Designing a minibinder against a PRD domain-containing protein

The target is a PRD domain-containing protein from the Bacillaceae, and the sequence used may represent just one domain of it.

Target sequence: MDASLKERIDLLHNTNQINDDIFHRLPDIFEKVEKFLDVKLTEENAGSFASHISVALQRISEKKAVTEIAAELETVIEKNPDFYQYAKQLLSENSGDVDINAEAAFITLYFCLLTGRENE

The site is largely helical, with a hydrophobic patch, polar groups and several glutamates. The binder is a 71-residue design with three helices.

Starting design: QVYDFRSEEGAARWVADVARGDIEFTVRDMSRSDLRRALRALLLALAGQGFTPEQRERLRRLRREARELAQ

Folding the sequences together gives this model.
Amino acid sequence: MDASLKERIDLLHNTNQINDDIFHRLPDIFEKVEKFLDVKLTEENAGSFASHISVALQRISEKKAVTEIAAELETVIEKNPDFYQYAKQLLSENSGDVDINAEAAFITLYFCLLTGRENE
Amino acid sequence: QVYDFRSEEGAARWVADVARGDIEFTVRDMSRSDLRRALRALLLALAGQGFTPEQRERLRRLRREARELAQ
């Protein structure tokens, strides 16, 4: 894991924005994303993504996942079904019965940004 | 002022400047491509943590204006 990205995740944990389970899972999650997208995650390209997925996992653990898919995201997930399915797979590992579809739509947009894939 | 909406950093800088009210910005002159990127940046900013309630309301108003232009 990139050192500056680790500092970002340490700060989220130290300020109680994510729990211990999520904090300890994030290195593996980031490695999976790097392999899936064939990219290296750094503070420069992925700082915002790292914060978003970390807090999204916390929302899911608290049963407070966002439930509405914004109109801006509907075409993103329609044009990138591979990214959307993988985002759902990542978020579902410990989600129980929580509906993670809207959270996965946000992650799909981040995958597009990380890869430079034009979703239109 | 010129913002690079193709990069996450450039879009984030634009969002921060607009939220603070540091710039007078109009979405009316944006290319269709930049308008789409701006809408996504605003969505991501409003979904995340940060910004005061006043700043978030500025971002919401700008998002509404941009959505009308994109239609």

All structures and effects on binding described here are computed by a model, and none is measured. Each round alters the reference, meaning the best design so far. Swaps are always in the binder, and the residues they contact belong to the target.

Round 1. Arginine 40 to methionine is paired with leucine 69 to alanine. Arg40, in helix 2, rests on the target's Leu109 and hydrogen-bonds to Asn119, while Leu69, in helix 3, has no lasting contact. The pair yields a binder predicted to grip about as firmly as the reference, and is set aside. Met40 keeps Leu109 and reaches Glu72, though the binder's Leu44 leaves Phe106. New packing may offset the lost hydrogen bond.

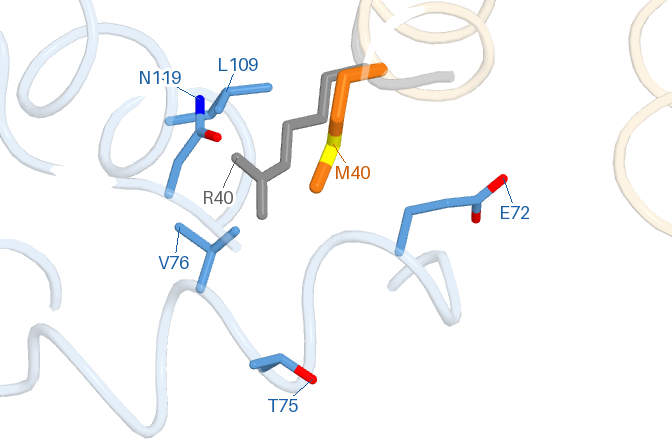
Arginine 40 to methionine near the target's Glu72, Leu109 and Asn119, with the old side chain gray, the new one orange and target residues blue. In every panel, a dashed line is a polar contact in that particular model; the description keeps to bonds found in a majority of the models.

Round 2. The swap is alanine 11 to arginine, in helix 1, where the alanine makes no consistent contact. By the model's reckoning, the variant is a stronger binder, and it becomes the reference. Arg11 grazes the target's Leu113, and the binder's Arg67 gains a salt bridge to Glu72. Longer reach and a positive charge facing an acidic target may both contribute.

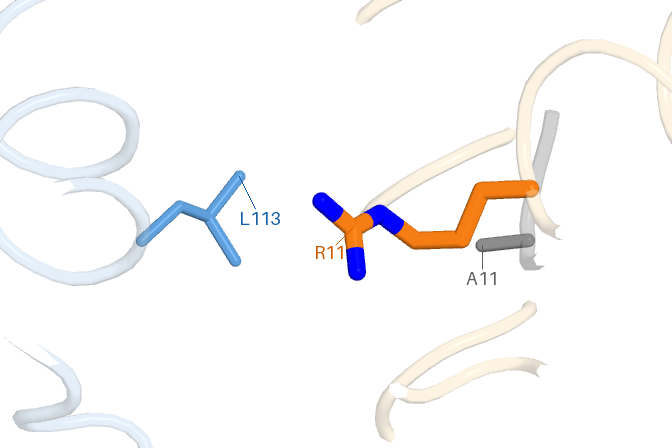
Alanine 11 to arginine beside the target's Leu113.

Round 3. Leucine 44 to lysine changes a helix 2 residue that lies against the target's Phe106, Leu109 and Tyr110. The lysine form is predicted to perform on a par with the reference, and is not kept. The binder sits differently, with Lys44 touching Tyr110 and hydrogen-bonding to it and to Ser48. Polar bonds in the new pose apparently compensate for lost hydrophobic packing.

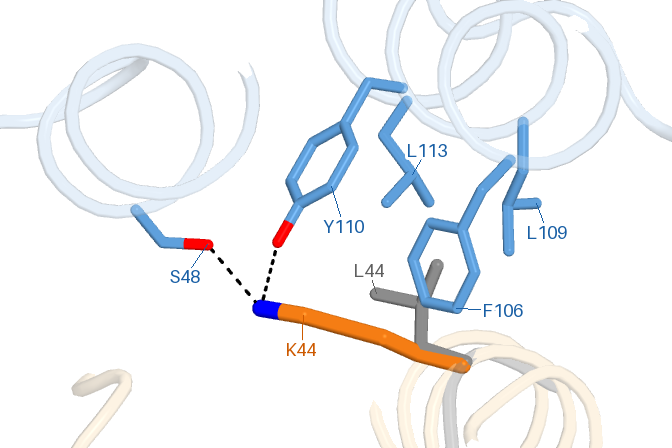
Leucine 44 to lysine near the target's Ser48 and Tyr110, with the old binder laid onto the new pose.

Round 4. Glutamate 8 to aspartate accompanies arginine 40 to methionine. Glu8, in helix 1, hydrogen-bonds to the backbone of the target's Ser48, and Arg40 leans on Leu109. Predicted binding persists essentially unchanged, so the reference stands. Asp8 nestles against Asn45 and Ser48, bonding to the Gly47 and Ser48 backbone and the Ser48 side chain. Met40 touches Leu109, Leu113 and Glu118. Why these extra contacts bring no net gain is unclear.

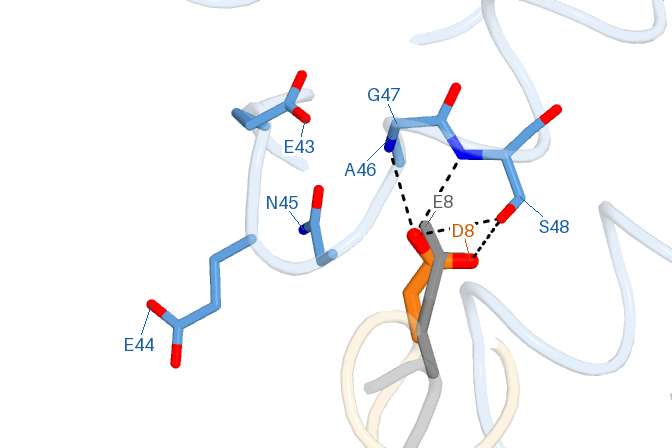
Glutamate 8 to aspartate beside the target's Asn45, Gly47 and Ser48.

Round 5. Aspartate 4 to asparagine, threonine 26 to glycine and leucine 39 to isoleucine come together. The first two are loop positions without stable contacts, and Leu39, in helix 2, only brushes the target's Glu72. The variant likely ranks above the reference as a binder, and all three swaps are carried forward. Ile39 settles against Glu72, and the binder's Arg6 gains a salt bridge to Glu118. Closer packing or one less negative charge could help, but no swap can be credited alone.

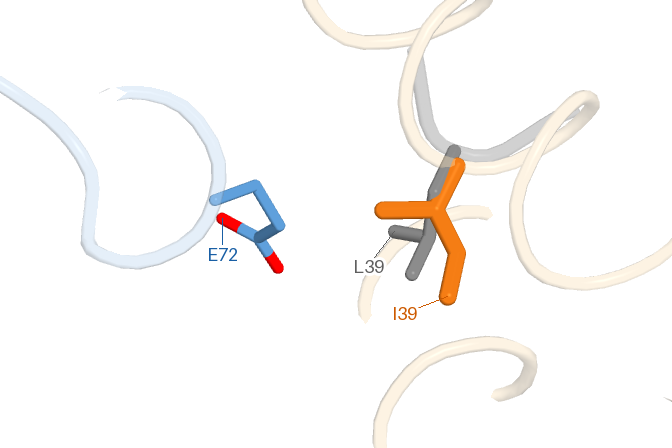
Leucine 39 to isoleucine beside the target's Glu72.

Round 6. Arginine 36 to phenylalanine replaces a helix 2 residue that forms a salt bridge with the target's Glu118. This binder underperforms the reference in the prediction, and is dropped. Phe36 lies against Glu120. Elsewhere in the binder, Arg11 loses Leu113, Arg40 loses a hydrogen bond to the Glu118 backbone, and Glu9 comes near the like-charged Glu44. A neutral ring probably suits the target's acidic tail less well than a cation does.

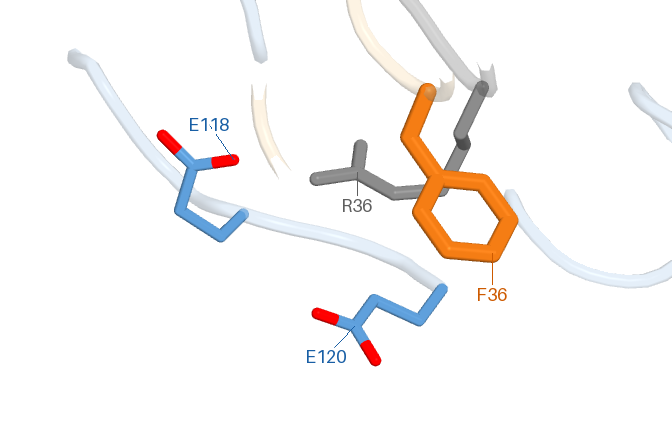
Arginine 36 to phenylalanine near the target's Glu118 and Glu120.

Round 7. Glutamate 9 to lysine and tryptophan 14 to phenylalanine alter two helix 1 residues with no persistent target contact. They yield a binder expected to grip more firmly, and it becomes the reference. Neither new residue makes a regular contact, and the binder's Arg36 and Arg40 lose their bonds to Glu118, so contacts do not explain the gain. The charge reversal might ease repulsion from the target's Glu44, but it is not tested alone.

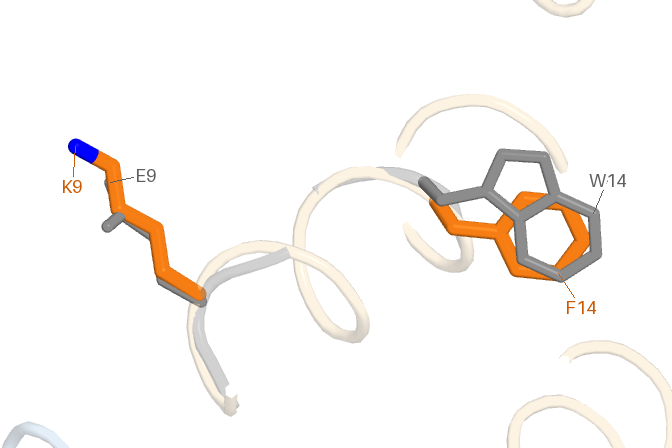
Glutamate 9 to lysine and tryptophan 14 to phenylalanine, with no target residue near enough to draw.

Round 8. The swap is arginine 11 to threonine, at a position that now rests against the target's Leu113. By the model's reckoning, the variant is a far weaker binder, and it is discarded. Thr11 has no lasting contact, presumably because it is too short to reach. It also lacks the arginine's charge.

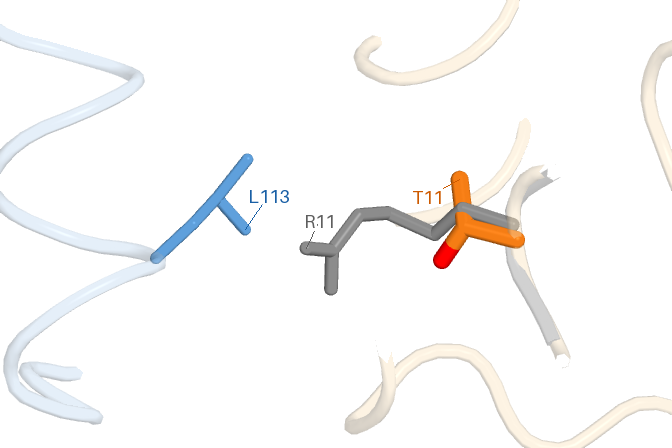
Arginine 11 to threonine near the target's Leu113.

Round 9. Arginine 11 to alanine restores the starting residue in place of the one touching the target's Leu113. This form is computed to perform far worse than the reference, which is retained. Ala11 holds no contact, and the binder's Glu8 comes away from Glu44 and Asn45. Since alanine favors helices, lost reach or charge is a likelier cause than a weakened helix.

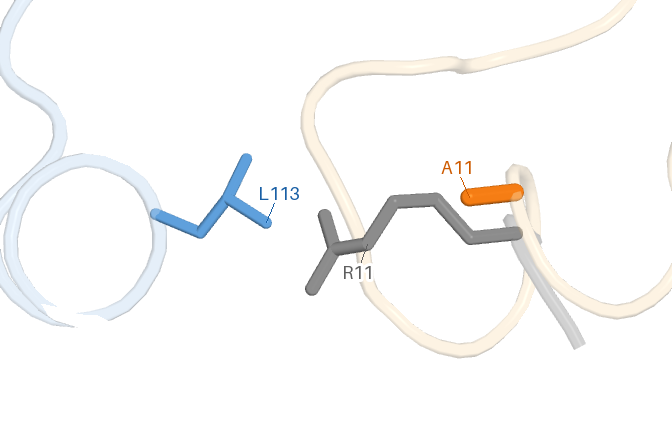
Arginine 11 to alanine near the target's Leu113.

Round 10. Arginine 6 to serine, leucine 44 to alanine and glutamine 49 to aspartate are combined. Arg6, in a loop, pairs with the target's Glu118; Leu44 covers Leu109 and Tyr110; and Gln49, also in a loop, touches Val55. Predicted binding deteriorates sharply, and the swaps are abandoned. The model cannot place this binder reliably, so its contacts are unknown. Losing a cation, shrinking a hydrophobic side chain and adding an acid could each play a part.

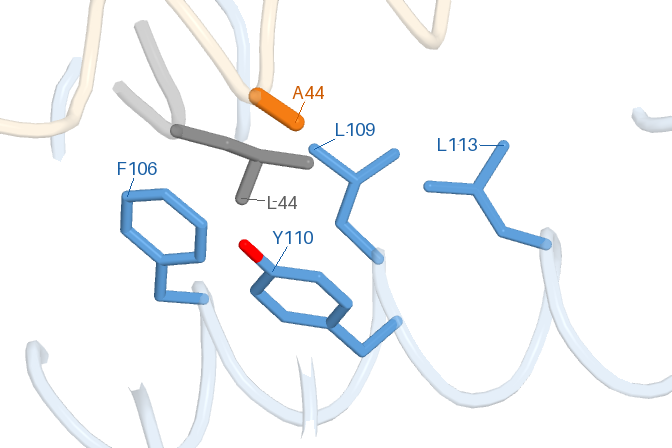
Leucine 44 to alanine near the target's Phe106, Leu109, Tyr110 and Leu113.

Round 11. Arginine 11 to phenylalanine puts a ring where the arginine meets the target's Leu113. The variant likely ranks below the reference as a binder, and is not adopted. Phe11 still touches Leu113. The binder's Glu8 trades Glu44 for contacts with Ala46 and the Phe49 backbone, while Arg63 and Arg67 lose contacts with Glu72. The loss is smaller than with threonine or alanine, suggesting that bulk supplies part of what arginine offers.

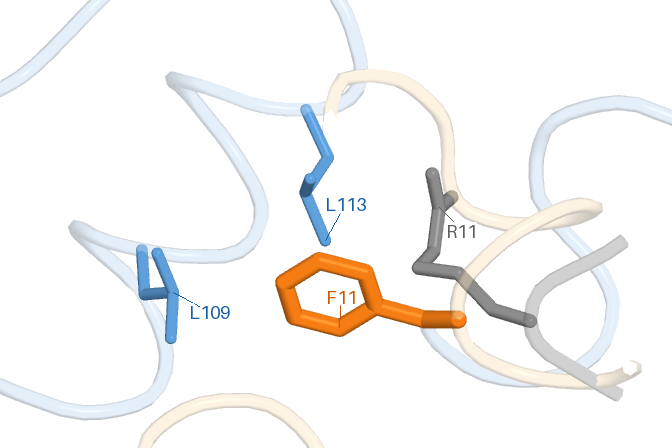
Arginine 11 to phenylalanine beside the target's Leu109 and Leu113.

Round 12. Glutamate 8 to phenylalanine changes a residue that lies along the target's Glu44, Asn45 and Ser48, and hydrogen-bonds to the Gly47 and Ser48 backbone and the Ser48 side chain. This binder is predicted to underperform the reference by a wide margin, and is set aside. Phe8 still touches Asn45 and Ser48, and the binder's Leu44 regains Phe106, but the hydrogen bonds at position 8 vanish. This spot appears to need an acceptor, which a ring cannot replace.

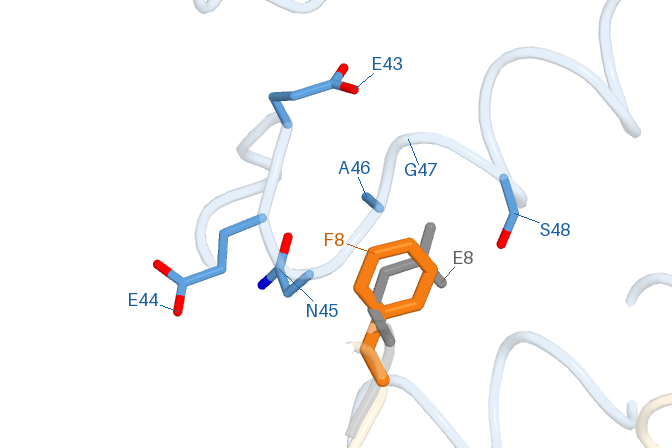
Glutamate 8 to phenylalanine beside the target's Asn45, Gly47 and Ser48.

Round 13. Leucine 43 to tyrosine, leucine 44 to phenylalanine and alanine 47 to serine all fall in helix 2. Leu43 meets the target's Ala70, Leu73 and Phe106, and Leu44 meets Leu109 and Tyr110. Ala47 touches Phe106 and bonds to Arg59 through its backbone. The swaps yield a binder modelled to grip far less firmly, and none is kept. No dependable pose emerges. Two rings and a hydroxyl may overfill the hydrophobic patch, though their effects cannot be separated.

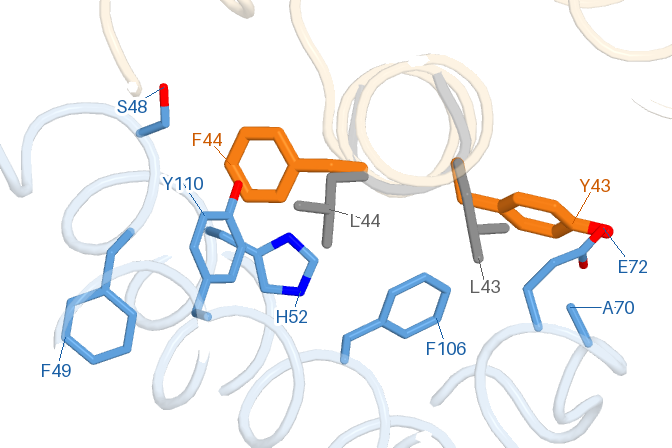
Leucine 43 to tyrosine and leucine 44 to phenylalanine near the target's Ala70, Phe106 and Tyr110, with the variant laid onto the earlier pose.

Round 14. Arginine 11 to lysine joins arginine 67 to tyrosine. Arg11 leans on the target's Leu113, while Arg67, in helix 3, lies against Glu72 and forms a salt bridge with it. By the model's reckoning, the variant is a much weaker binder, so the reference stays. Lys11 only skims Leu113, and Tyr67 touches Ala71 and Glu72 without an ion pair. The binder's Glu8 loses Glu44, Asn45 and its bond to Gly47. Either swap, or both, could be responsible.

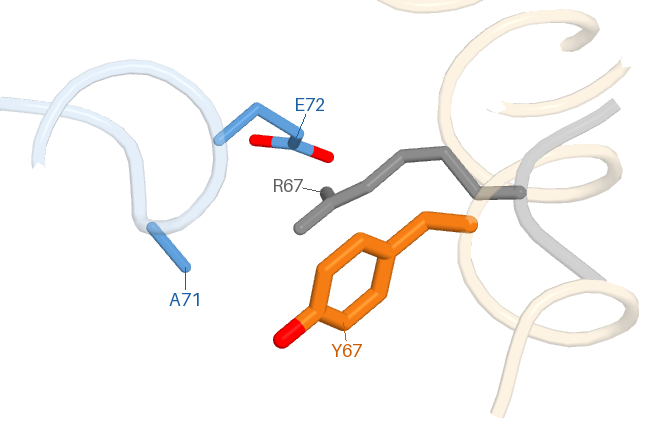
Arginine 67 to tyrosine beside the target's Ala71 and Glu72.

Round 15. Leucine 44 to glutamate places an acid where the leucine covers the target's Leu109 and Tyr110. This form is predicted to perform far worse than the reference, and is discarded. The glutamate touches and hydrogen-bonds to Tyr110 but leaves Leu109, and the binder's Glu8 slips off the target's Glu44 and Asn45. Lysine was tolerated here on an earlier reference, so negative charge against an acidic target is a likelier problem than polarity itself.

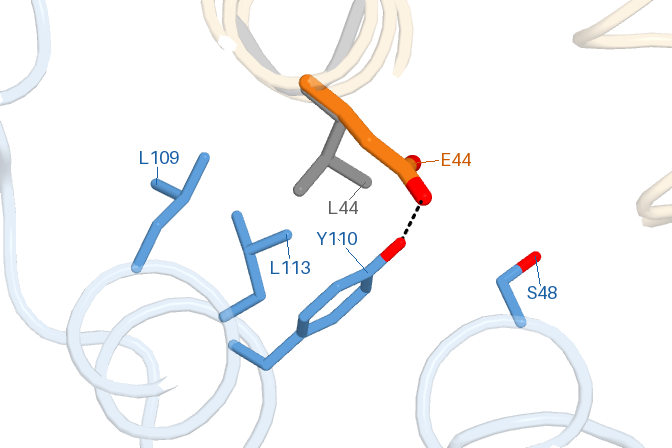
Leucine 44 to glutamate near the target's Leu109 and Tyr110, with the old binder laid onto the new pose.

Round 16. Arginine 40 to methionine is made alone, replacing a residue that rests on the target's Leu109 and hydrogen-bonds to the Asn119 backbone. Computed binding remains about the same, and the arginine stays. Met40 touches Leu109 and Glu72. Both side chains offer a long nonpolar stretch, which seems to matter more here than charge.

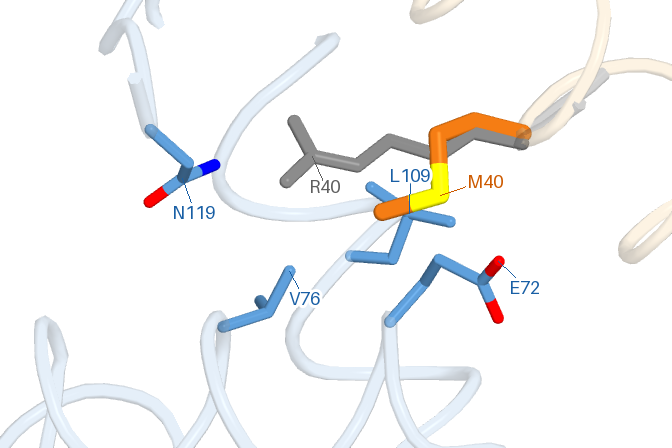
Arginine 40 to methionine near the target's Glu72, Leu109 and Asn119.

Round 17. Glutamate 8 to aspartate is made alone, shortening the acid that touches the target's Glu44, Asn45 and Ser48 and bonds to Gly47 and Ser48. The variant likely ranks above the reference as a binder, and replaces it. Asp8 keeps the hydrogen bonds but no longer touches Glu44, which the binder's Lys9 now meets. Arg67 stops packing against Glu72 but retains its salt bridge. The shorter acid may hold the same bonds with less flexibility and less repulsion. Round 4 showed no such gain, but had a different reference and a second swap.

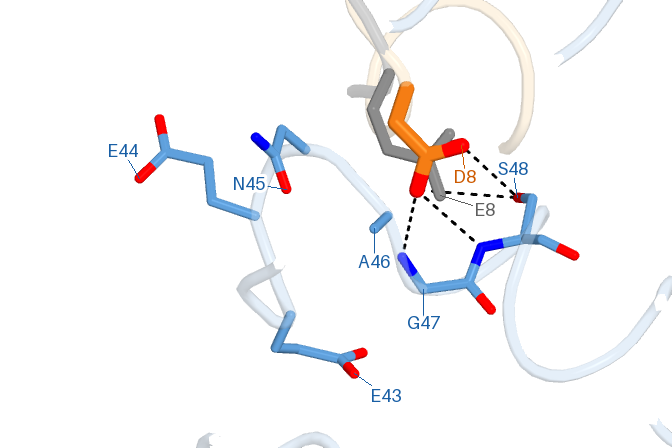
Glutamate 8 to aspartate beside the target's Glu44, Asn45, Gly47 and Ser48.

The best design is that of round 17. It carries Asn4, Asp8, Lys9, Arg11, Phe14, Gly26 and Ile39 in place of the starting residues, and is predicted to bind far better than the start, with a confidently modelled interface.

Final design: QVYNFRSDKGRARFVADVARGDIEFGVRDMSRSDLRRAIRALLLALAGQGFTPEQRERLRRLRREARELAQ

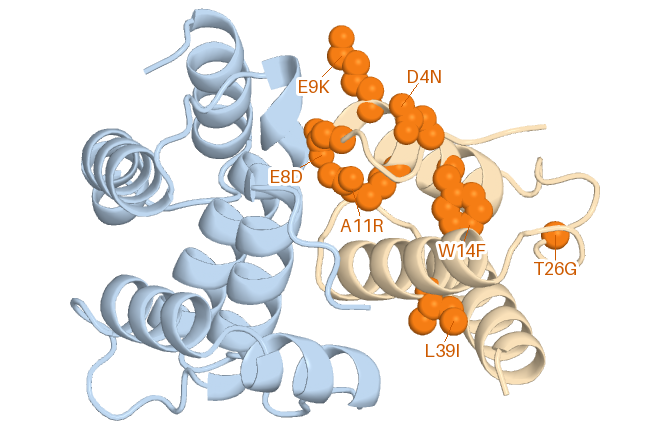
The final complex, with the target pale blue, the binder pale orange and side chains that differ from the start shown as orange spheres.

The predictions favor a binder whose helix 2 lays Leu43, Leu44 and Ala47 over the target's Leu73, Phe106, Leu109 and Tyr110, with a long side chain, arginine or methionine, at position 40. In helix 1 they favor a hydrogen-bonding acid at position 8, preferably aspartate, for the target's Gly47 and Ser48, and arginine at position 11 to reach Leu113. Positive charges line the rim: the binder's Arg6, Arg36 and Arg37 face the target's Glu118 and Glu120, Arg63 and Arg67 face Glu72, and Lys9 meets Glu44. Of these, only Arg36 is tested singly.

The predictions disfavor short side chains at binder position 11, phenylalanine at positions 8, 11 or 36, and glutamate at position 44. Enlarging or trimming the hydrophobic core of the interface also looks risky, although that evidence comes only from combined swaps.